# Mutations in a minibinder designed against CMP deaminase

The starting design is a 74-residue, largely helical minibinder that sits against a lysine-rich face of CMP deaminase. All structures and binding outcomes described here are computed, and none comes from an assay.

Target sequence: MSITKEKALKFLKEADFKAKLFSKDNKRKVGAIILEKDSLIQLSCGYNGLPRKLKETKKRWSKKNKDLYVIHAETNAIIQASRTNSNINNSIMVCNRFPCHNCCLNIIQAGIKLLITVEPEWNSLSKKWKKSFYASKEMLDELKIDIIFFKESELI

Starting binder sequence: QELNAIFKKGMTLEEMVDEFLESDDYYNVPSVSLDELNELSPEQREIFDEIDDRGVFEDPREIIVLARKIAKNR

Structure prediction before any mutation:
Amino acid sequence: MSITKEKALKFLKEADFKAKLFSKDNKRKVGAIILEKDSLIQLSCGYNGLPRKLKETKKRWSKKNKDLYVIHAETNAIIQASRTNSNINNSIMVCNRFPCHNCCLNIIQAGIKLLITVEPEWNSLSKKWKKSFYASKEMLDELKIDIIFFKESELI
Amino acid sequence: QELNAIFKKGMTLEEMVDEFLESDDYYNVPSVSLDELNELSPEQREIFDEIDDRGVFEDPREIIVLARKIAKNR
């Protein structure tokens, strides 16, 4: 582990700032950065949104429908690395939100070994989100993928 | 923000929740405490469960407020 907690927070603020600048999600702006493990050079980034060139409509962004059309920031960052021929094996992901189970599966399969993120309020999760986030935590713990947690208040 | 404009006579609970989730109204929902879950009426709890089963809200406090709003407009 070569990154200090102080520097990890700086990158987390950067991911959060990217999310706030670019995400069109009115309620949940999520940003992700992928760093090379030793140099901490940025290998990729992403934010939650619709696929490129897909028409932006209120219906697709509605709470009812956005799970059908919106790519999560973590998955976007991983896929963007493929488009730029960046090797993200053994890398660090920084994301201003803890991953759901689907993104966690992608993080694992991409070979990411450290996650820097915001800790969810474990006792304040709705039924399906609790199941999803606990599954993510279980998988990360089992595979010994390190997590550096910050509180949302530290991003101000 | 008048919710009766989006609800039509004879809608099922499922249809009412669908229409509410497509509107912009849920973005302005004020916060409440988790303890208020225990204060929901049977009708409000039915609506809460319908919304919660859809999995679209991470924070159950948002669902509490929406359940109250939908119940008030039924």

Binder helices 2 and 3 lie against target Asn26, Lys27, Lys63 and Lys64. The binder loop spanning residues 55 to 58 runs between target Lys63 and the stretch from Ser124 to Trp129, with helices 4, 5 and 6 adding contacts nearby. All mutations are in the binder, and each mutant is built on the running best, initially the starting design.

## 1. Leu21→Ile and Phe57→Gln

After Leu21→Ile and Phe57→Gln, the binder is predicted to hold the target more loosely than the starting design does. Leu21 in helix 2 and Phe57 in the loop both lie against target Lys63, and their backbones hydrogen-bond to target Lys63 and Ser126, respectively. The mutant cannot be placed reliably. Branching near the backbone at 21 or loss of the ring at 57 may disturb the fit around the lysine.

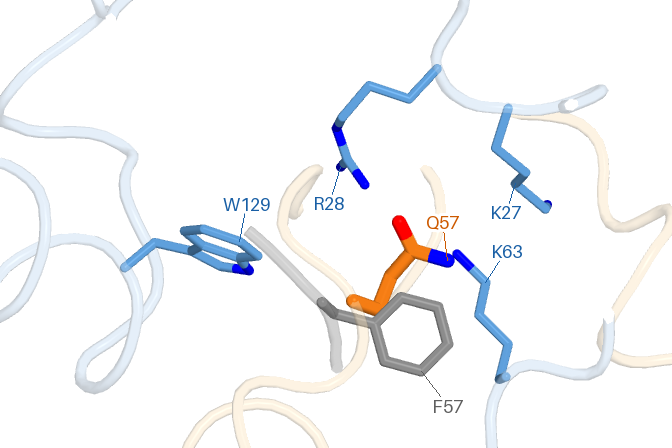
Phe57→Gln near target Lys27, Arg28, Lys63 and Trp129, with the old side chain in gray, the new one in orange and target residues in blue. These views use one predicted model apiece and draw its polar contacts as dashes; the text follows the consensus of the predictions, so the two can differ.

## 2. Val29→Leu and Val56→Glu

With Val29→Leu and Val56→Glu, predicted binding is enhanced, and both mutations enter the running best. Loop residue 29, previously without steady contact, now grazes target Lys27. Glu56 keeps the backbone hydrogen bond to target Lys63 but gives up valine's packing there. Elsewhere, binder Tyr26 and Tyr27 gain hydrogen bonds to target Lys27 and Trp61, while binder Glu22 and Asp53 lose theirs to target Asn65 and Lys128. Added negative charge may suit this basic surface, although Glu56 forms no salt bridge and neither mutation is tested alone.

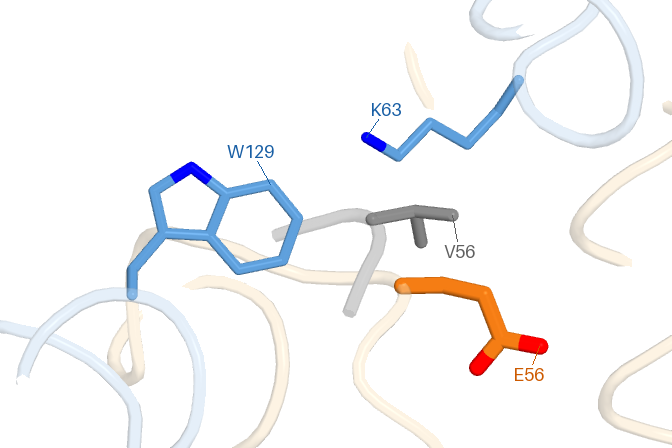
Val56→Glu beside target Lys63 and Trp129.

## 3. Gly55→Phe

Gly55→Phe moves modelled binding sharply downward relative to the running best. Gly55 only brushes target Lys128 and Trp129, yet replacing it leaves no dependable placement for the binder. Glycine permits backbone angles and close approaches that other residues disfavor, so the loop may need its flexibility or its small size.

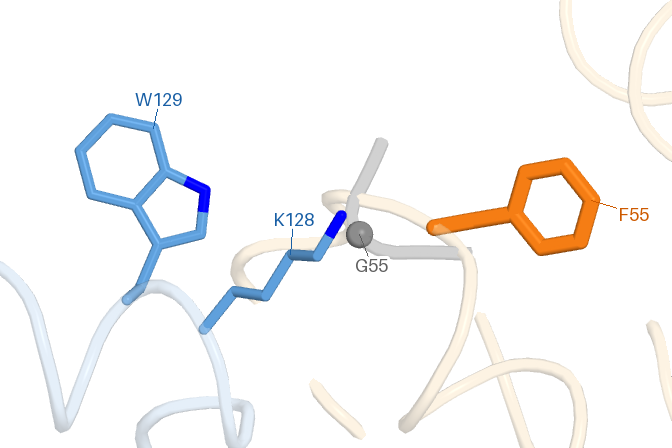
Gly55→Phe beside target Lys128 and Trp129.

## 4. Glu56→Asp and Glu58→Trp

After Glu56→Asp and Glu58→Trp, the binder is expected to hold on far more loosely than the running best does, and its position is uncertain. In the running best, Glu58 forms salt bridges with target Arg28 and Arg97, lies against target Trp129 and hydrogen-bonds through its backbone to target Ser126. Tryptophan puts a bulky, neutral ring where the arginines meet an acid. This seems more disruptive than shortening residue 56, whose bond to target Lys63 uses the backbone.

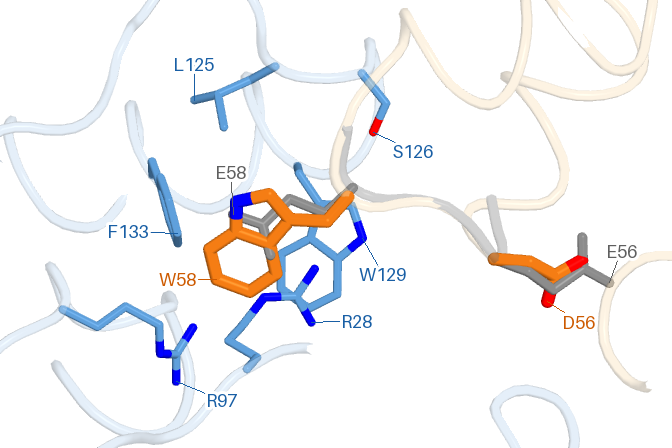
Glu58→Trp and Glu56→Asp, with target Arg28, Arg97, Ser126 and Trp129.

## 5. Tyr26→Gln and Gly55→Met

The mutant carrying Tyr26→Gln and Gly55→Met has greatly diminished predicted binding and no well-defined complex. Tyr26, in helix 3, rests against target Lys27 and Lys63, where a flat ring can cover the hydrocarbon part of a lysine. Glutamine offers less such surface, but losing Gly55 could be sufficient, as in mutant 3.

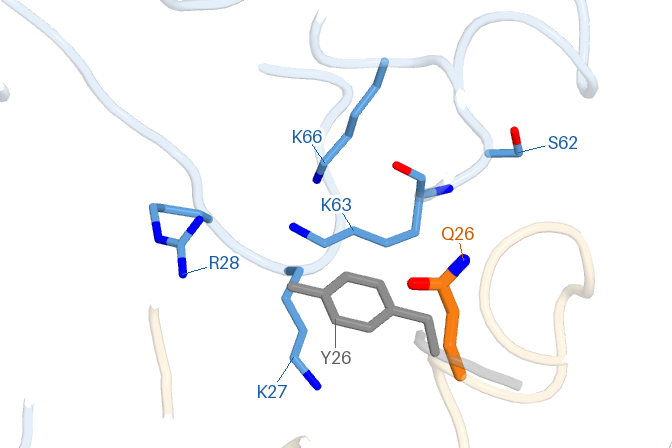
Tyr26→Gln, overlaid on the earlier design's pose, near target Lys27, Arg28 and Lys63.

## 6. Leu21→Ile, Glu56→Arg and Glu58→Asp

Per the model, binding falls steeply after Leu21→Ile, Glu56→Arg and Glu58→Asp, and the binding geometry is unresolved. Aspartate keeps the charge at 58 but may be too short to span target Arg28 and Arg97. Arg56 adds positive charge by target Lys63, and Ile21 alters the residue lying against target Lys63 and Lys64. Any of these could contribute.

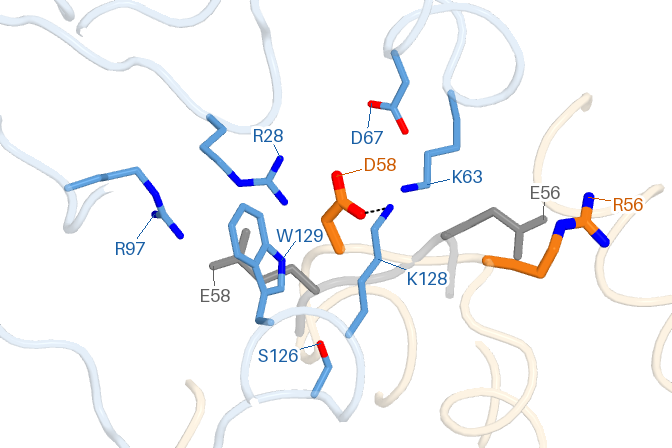
Glu58→Asp and Glu56→Arg, with target Arg28, Lys63, Arg97 and Trp129.

## 7. Leu29→Gln

After Leu29→Gln, the binder is predicted to grip less tightly than the running best does. Glutamine replaces a glancing contact with target Lys27 by a hydrogen bond, so the contacts do not explain the decline. An exposed hydrogen bond may add little, since both partners can already bond with water.

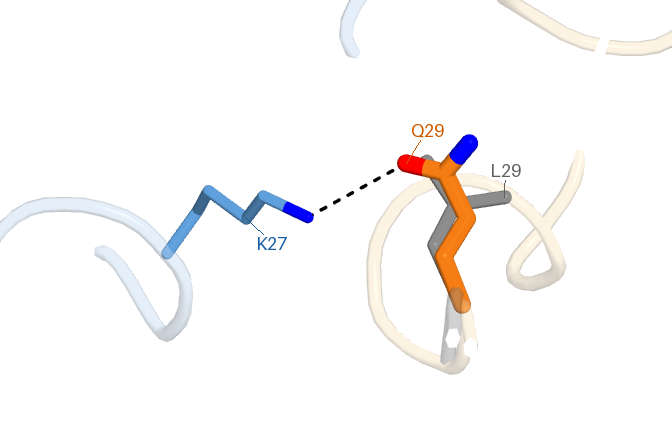
Leu29→Gln beside target Lys27.

## 8. Tyr27→Glu, Glu58→Thr and Glu62→Tyr

With Tyr27→Glu, Glu58→Thr and Glu62→Tyr, computed binding is strongly diminished, and no trustworthy arrangement emerges. The mutations remove the ring that lies on target Asn26 and Lys27, the acid that pairs with target Arg28 and Arg97, and the helix 6 acid that pairs with target Lys27. A new glutamate at 27 apparently does not compensate, suggesting that the placement of charge matters.

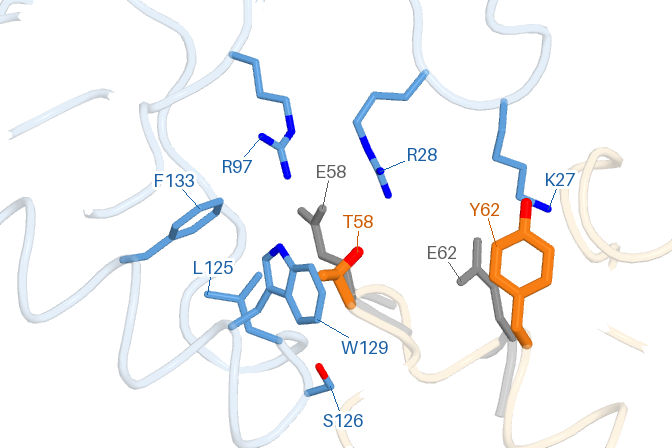
Glu58→Thr and Glu62→Tyr, overlaid on the earlier design's pose, with target Lys27, Arg28, Arg97 and Trp129.

## 9. Asp24→Met, Glu58→Tyr and Glu62→Thr

Asp24→Met, Glu58→Tyr and Glu62→Thr together send predicted binding far downward, leaving the binder's location in doubt. Each removes a salt-bridging acid: Asp24 in helix 3 pairs with target Lys58, Glu58 with target Arg28 and Arg97, and Glu62 with target Lys27. Lost charge complementarity is a likely cause, though the individual shares are unknown.

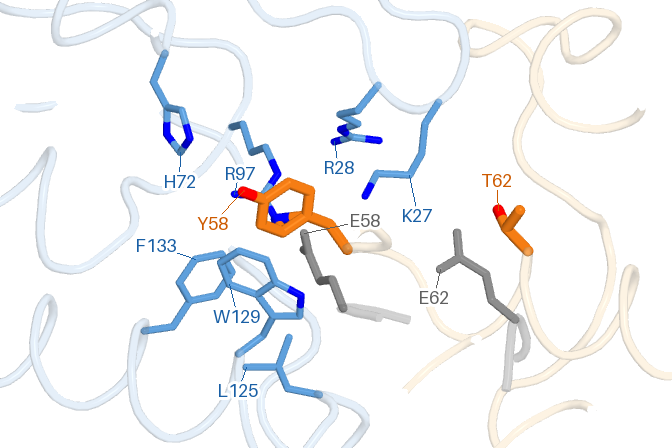
Glu58→Tyr and Glu62→Thr, with target Lys27, Arg28, Arg97 and Trp129.

## 10. Glu22→Phe, Glu56→Pro and Ile63→Glu

After Glu22→Phe, Glu56→Pro and Ile63→Glu, the modelled hold is much looser than that of the running best, with no reliable docking. Phe22 cannot keep the salt bridge to target Lys64, and proline restricts the loop where its backbone bonds to target Lys63. Binder Ile63 only skims target Ser126, so a charge there might act instead by unsettling the packing of helix 6.

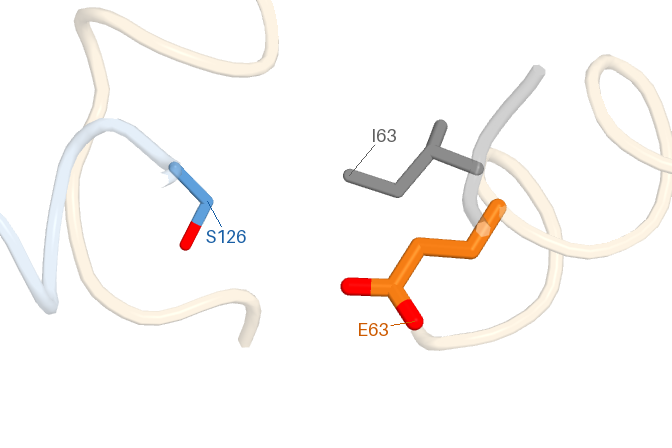
Ile63→Glu, overlaid on the earlier design's pose, beside target Ser126.

## 11. Pro60→Leu

In the Pro60→Leu mutant, predicted binding is greatly enhanced, and it becomes the running best. Pro60, in helix 6, rests on target Ser124 and Leu125. Leucine extends that contact to target Ser126 and adds a backbone-to-backbone hydrogen bond with target Ser124. Unlike proline, it has a backbone NH to donate, so the gain plausibly combines hydrogen bonding with fuller packing.

Elsewhere, binder Tyr26 exchanges its hydrogen bond to target Lys27 for one to target Arg28. Binder Leu34 and Glu58 gain packing against target Asn123 and Arg28, respectively.

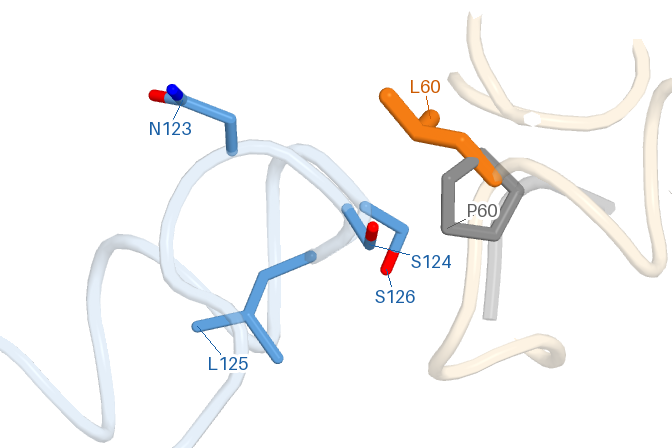
Pro60→Leu beside target Asn123, Ser124, Leu125 and Ser126.

## 12. Ile6→Thr and Tyr26→Trp

Per the model, binding moves downward after Ile6→Thr and Tyr26→Trp. Residue 6, in helix 1, has no lasting target contact in either form. Trp26 still lies against target Lys27 and Lys63, but a backbone bond to target Lys27 replaces the hydrogen bond to target Arg28. Binder Leu21 also loses its backbone bonds to target Lys63 and Lys64, suggesting that the larger ring may shift the neighboring helix.

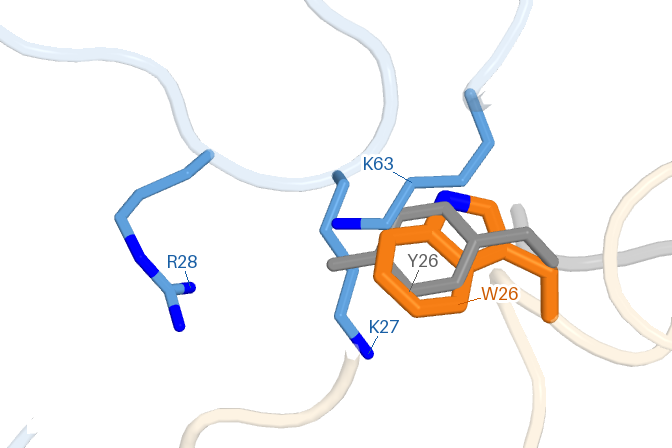
Tyr26→Trp beside target Lys27, Arg28 and Lys63.

## 13. Ile6→Thr, Leu21→Met and Glu22→Ala

After Ile6→Thr, Leu21→Met and Glu22→Ala, the binder is predicted to hold on more tightly than the running best does, and all three mutations are carried forward. Met21 retains leucine's backbone bonds and packing with target Lys63 and Lys64, while Thr6 stays clear of the target. Ala22 gives up the salt bridge to target Lys64, and binder Phe57 regains contact with target Lys63. Flexible methionine and helix-favoring alanine may help helix 2 settle, but no single mutation can be credited.

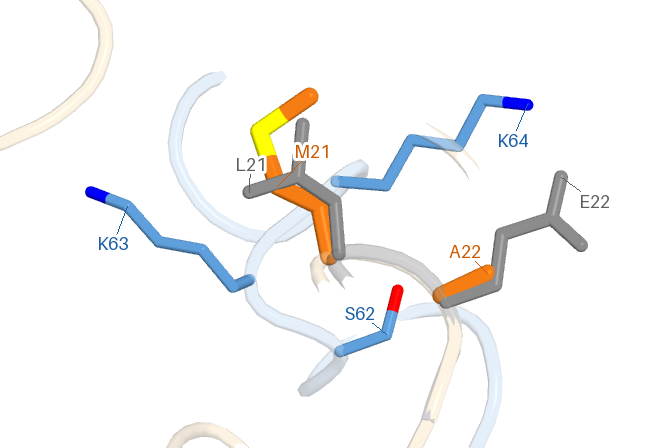
Leu21→Met and Glu22→Ala beside target Ser62, Lys63 and Lys64.

## 14. Leu34→Gln, Gly55→Leu and Glu58→Gln

With Leu34→Gln, Gly55→Leu and Glu58→Gln, expected binding is severely diminished, and the complex is poorly defined. Gln58 has nearly the shape of glutamate but no charge to pair with target Arg28 and Arg97. Gln34 makes the helix 4 contact with target Asn123 and Ser124 more polar. Because Gly55 is also replaced, the result does not isolate the charge at 58.

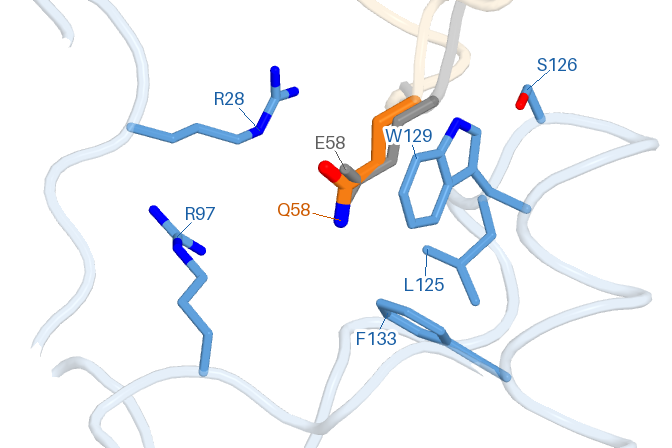
Glu58→Gln with target Arg28, Arg97, Ser126 and Trp129.

## 15. Tyr26→Met and Arg61→Leu

Modelled binding drops far below the running best after Tyr26→Met and Arg61→Leu, with no settled placement. Methionine lacks both the ring that lies on target Lys27 and Lys63 and a hydroxyl for hydrogen bonding to target Arg28. Leu61 removes the salt bridge from helix 6 to target Glu121, an acid within this mostly basic site. Either loss could matter.

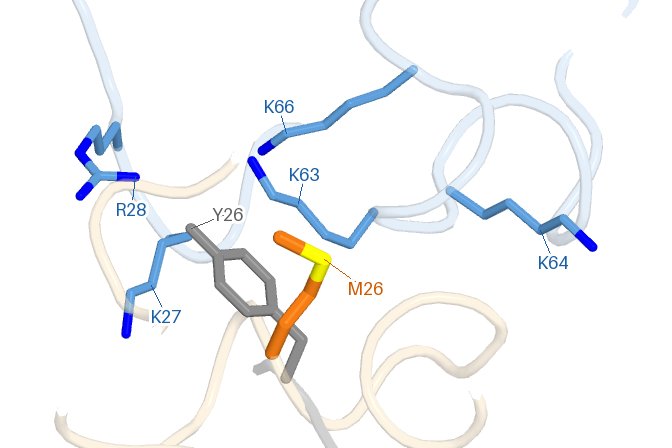
Tyr26→Met, overlaid on the earlier design's pose, near target Lys27, Arg28 and Lys63.

## 16. Tyr26→Lys and Phe57→Met

After Tyr26→Lys and Phe57→Met, the binder is predicted to hold on far more weakly than the running best does, and it cannot be positioned with confidence. Both mutations remove aromatic rings that lie against target Lys63. Lys26 also brings positive charge toward target Lys27, Arg28 and Lys63, where repulsion is likely.

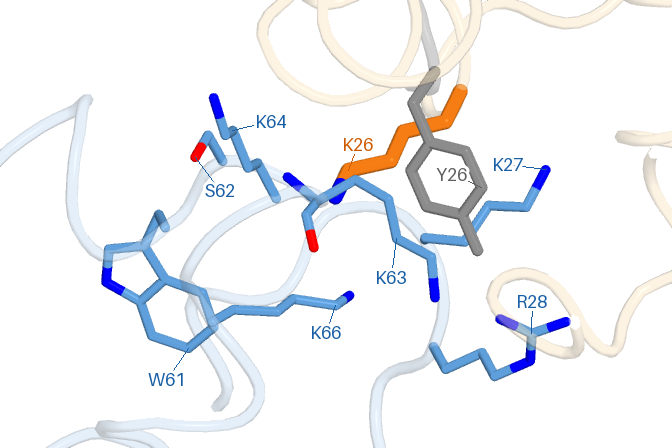
Tyr26→Lys, overlaid on the earlier design's pose, near target Lys27, Arg28 and Lys63.

## 17. Asp59→Gln, Leu60→Gln and Arg61→Leu

The mutant with Asp59→Gln, Leu60→Gln and Arg61→Leu has much diminished predicted binding and an uncertain orientation. Neutralizing loop residue Asp59 should relieve its repulsion with target Glu121, but Leu61 forfeits the salt bridge to that same residue. Gln60 can still donate a backbone hydrogen bond, yet its polar side chain may fit less well against target Ser124, Leu125 and Ser126.

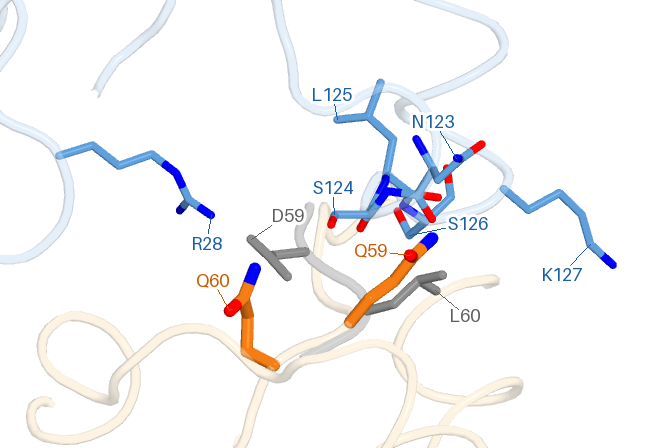
Leu60→Gln and Asp59→Gln, overlaid on the earlier design's pose, near target Arg28, Ser124, Leu125 and Ser126.

## 18. Tyr27→Leu and Phe57→Trp

Per the model, Tyr27→Leu with Phe57→Trp moves binding steeply downward. Tyr27 lies against target Asn26 and Lys27 and hydrogen-bonds to the backbone of target Trp61, whereas Leu27 only grazes target Asn26. Trp57 keeps phenylalanine's contacts with target Lys63 and Ser126. Binder Met21, Asp24 and Tyr26 lose polar links to target Lys63, Lys58 and Arg28, respectively. The pattern points toward position 27, although the larger ring at 57 may contribute.

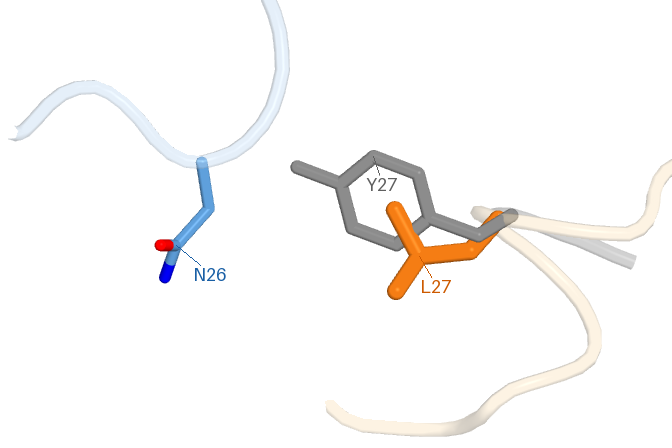
Tyr27→Leu beside target Asn26, with the old binder overlaid on the new pose.

## 19. Leu34→Glu

After Leu34→Glu, the binder's computed hold is looser than that of the running best. Glutamate keeps the contact with target Asn123 but loses the one with target Ser124, and it gains no salt bridge. Binder Met21 also loses its backbone bonds to target Lys63 and Lys64. This uncharged patch appears to prefer a nonpolar partner, and changing it may shift the binder as a whole.

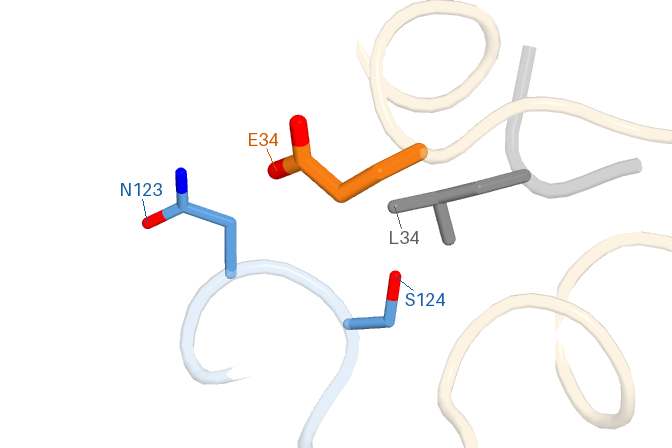
Leu34→Glu beside target Asn123 and Ser124.

## The final design and what the target favors

The best design overall is mutant 13, which carries Ile6→Thr, Leu21→Met, Glu22→Ala, Val29→Leu, Val56→Glu and Pro60→Leu. It is predicted to bind far better than the starting design, and its interface is modelled with confidence.

Final binder sequence: QELNATFKKGMTLEEMVDEFMASDDYYNLPSVSLDELNELSPEQREIFDEIDDRGEFEDLREIIVLARKIAKNR

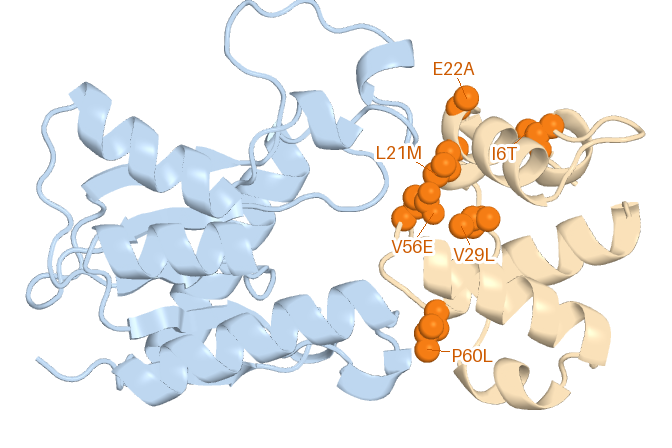
The final complex, with the target in pale blue, the binder in pale orange and side chains that differ from the start as orange spheres.

The predictions favor a binder loop with glycine at 55 and glutamate at 58, the acid reaching target Arg28 and Arg97 while its backbone pairs with target Ser126. Every replacement of Glu58 fares badly, although always alongside other mutations. Leucine at 60, able to donate a backbone hydrogen bond and pack along target Ser124 to Ser126, gives the clearest predicted gain from a single mutation. Leucine is also preferred to glutamate at 34 and to glutamine at 29.

Around target Lys27 and Lys63, the predictions favor tyrosines at binder positions 26 and 27, phenylalanine at 57 and methionine or leucine at 21, though this evidence comes from combined mutations. Binder Asp24, Asp53 and Glu62 meet basic target residues, and binder Arg61 meets target Glu121, while the salt bridge from position 22 appears dispensable. The predictions argue against bulk at 55, proline at 60, loss of the rings or the acids at the center of the interface, and adding acids where no positive partner is within reach.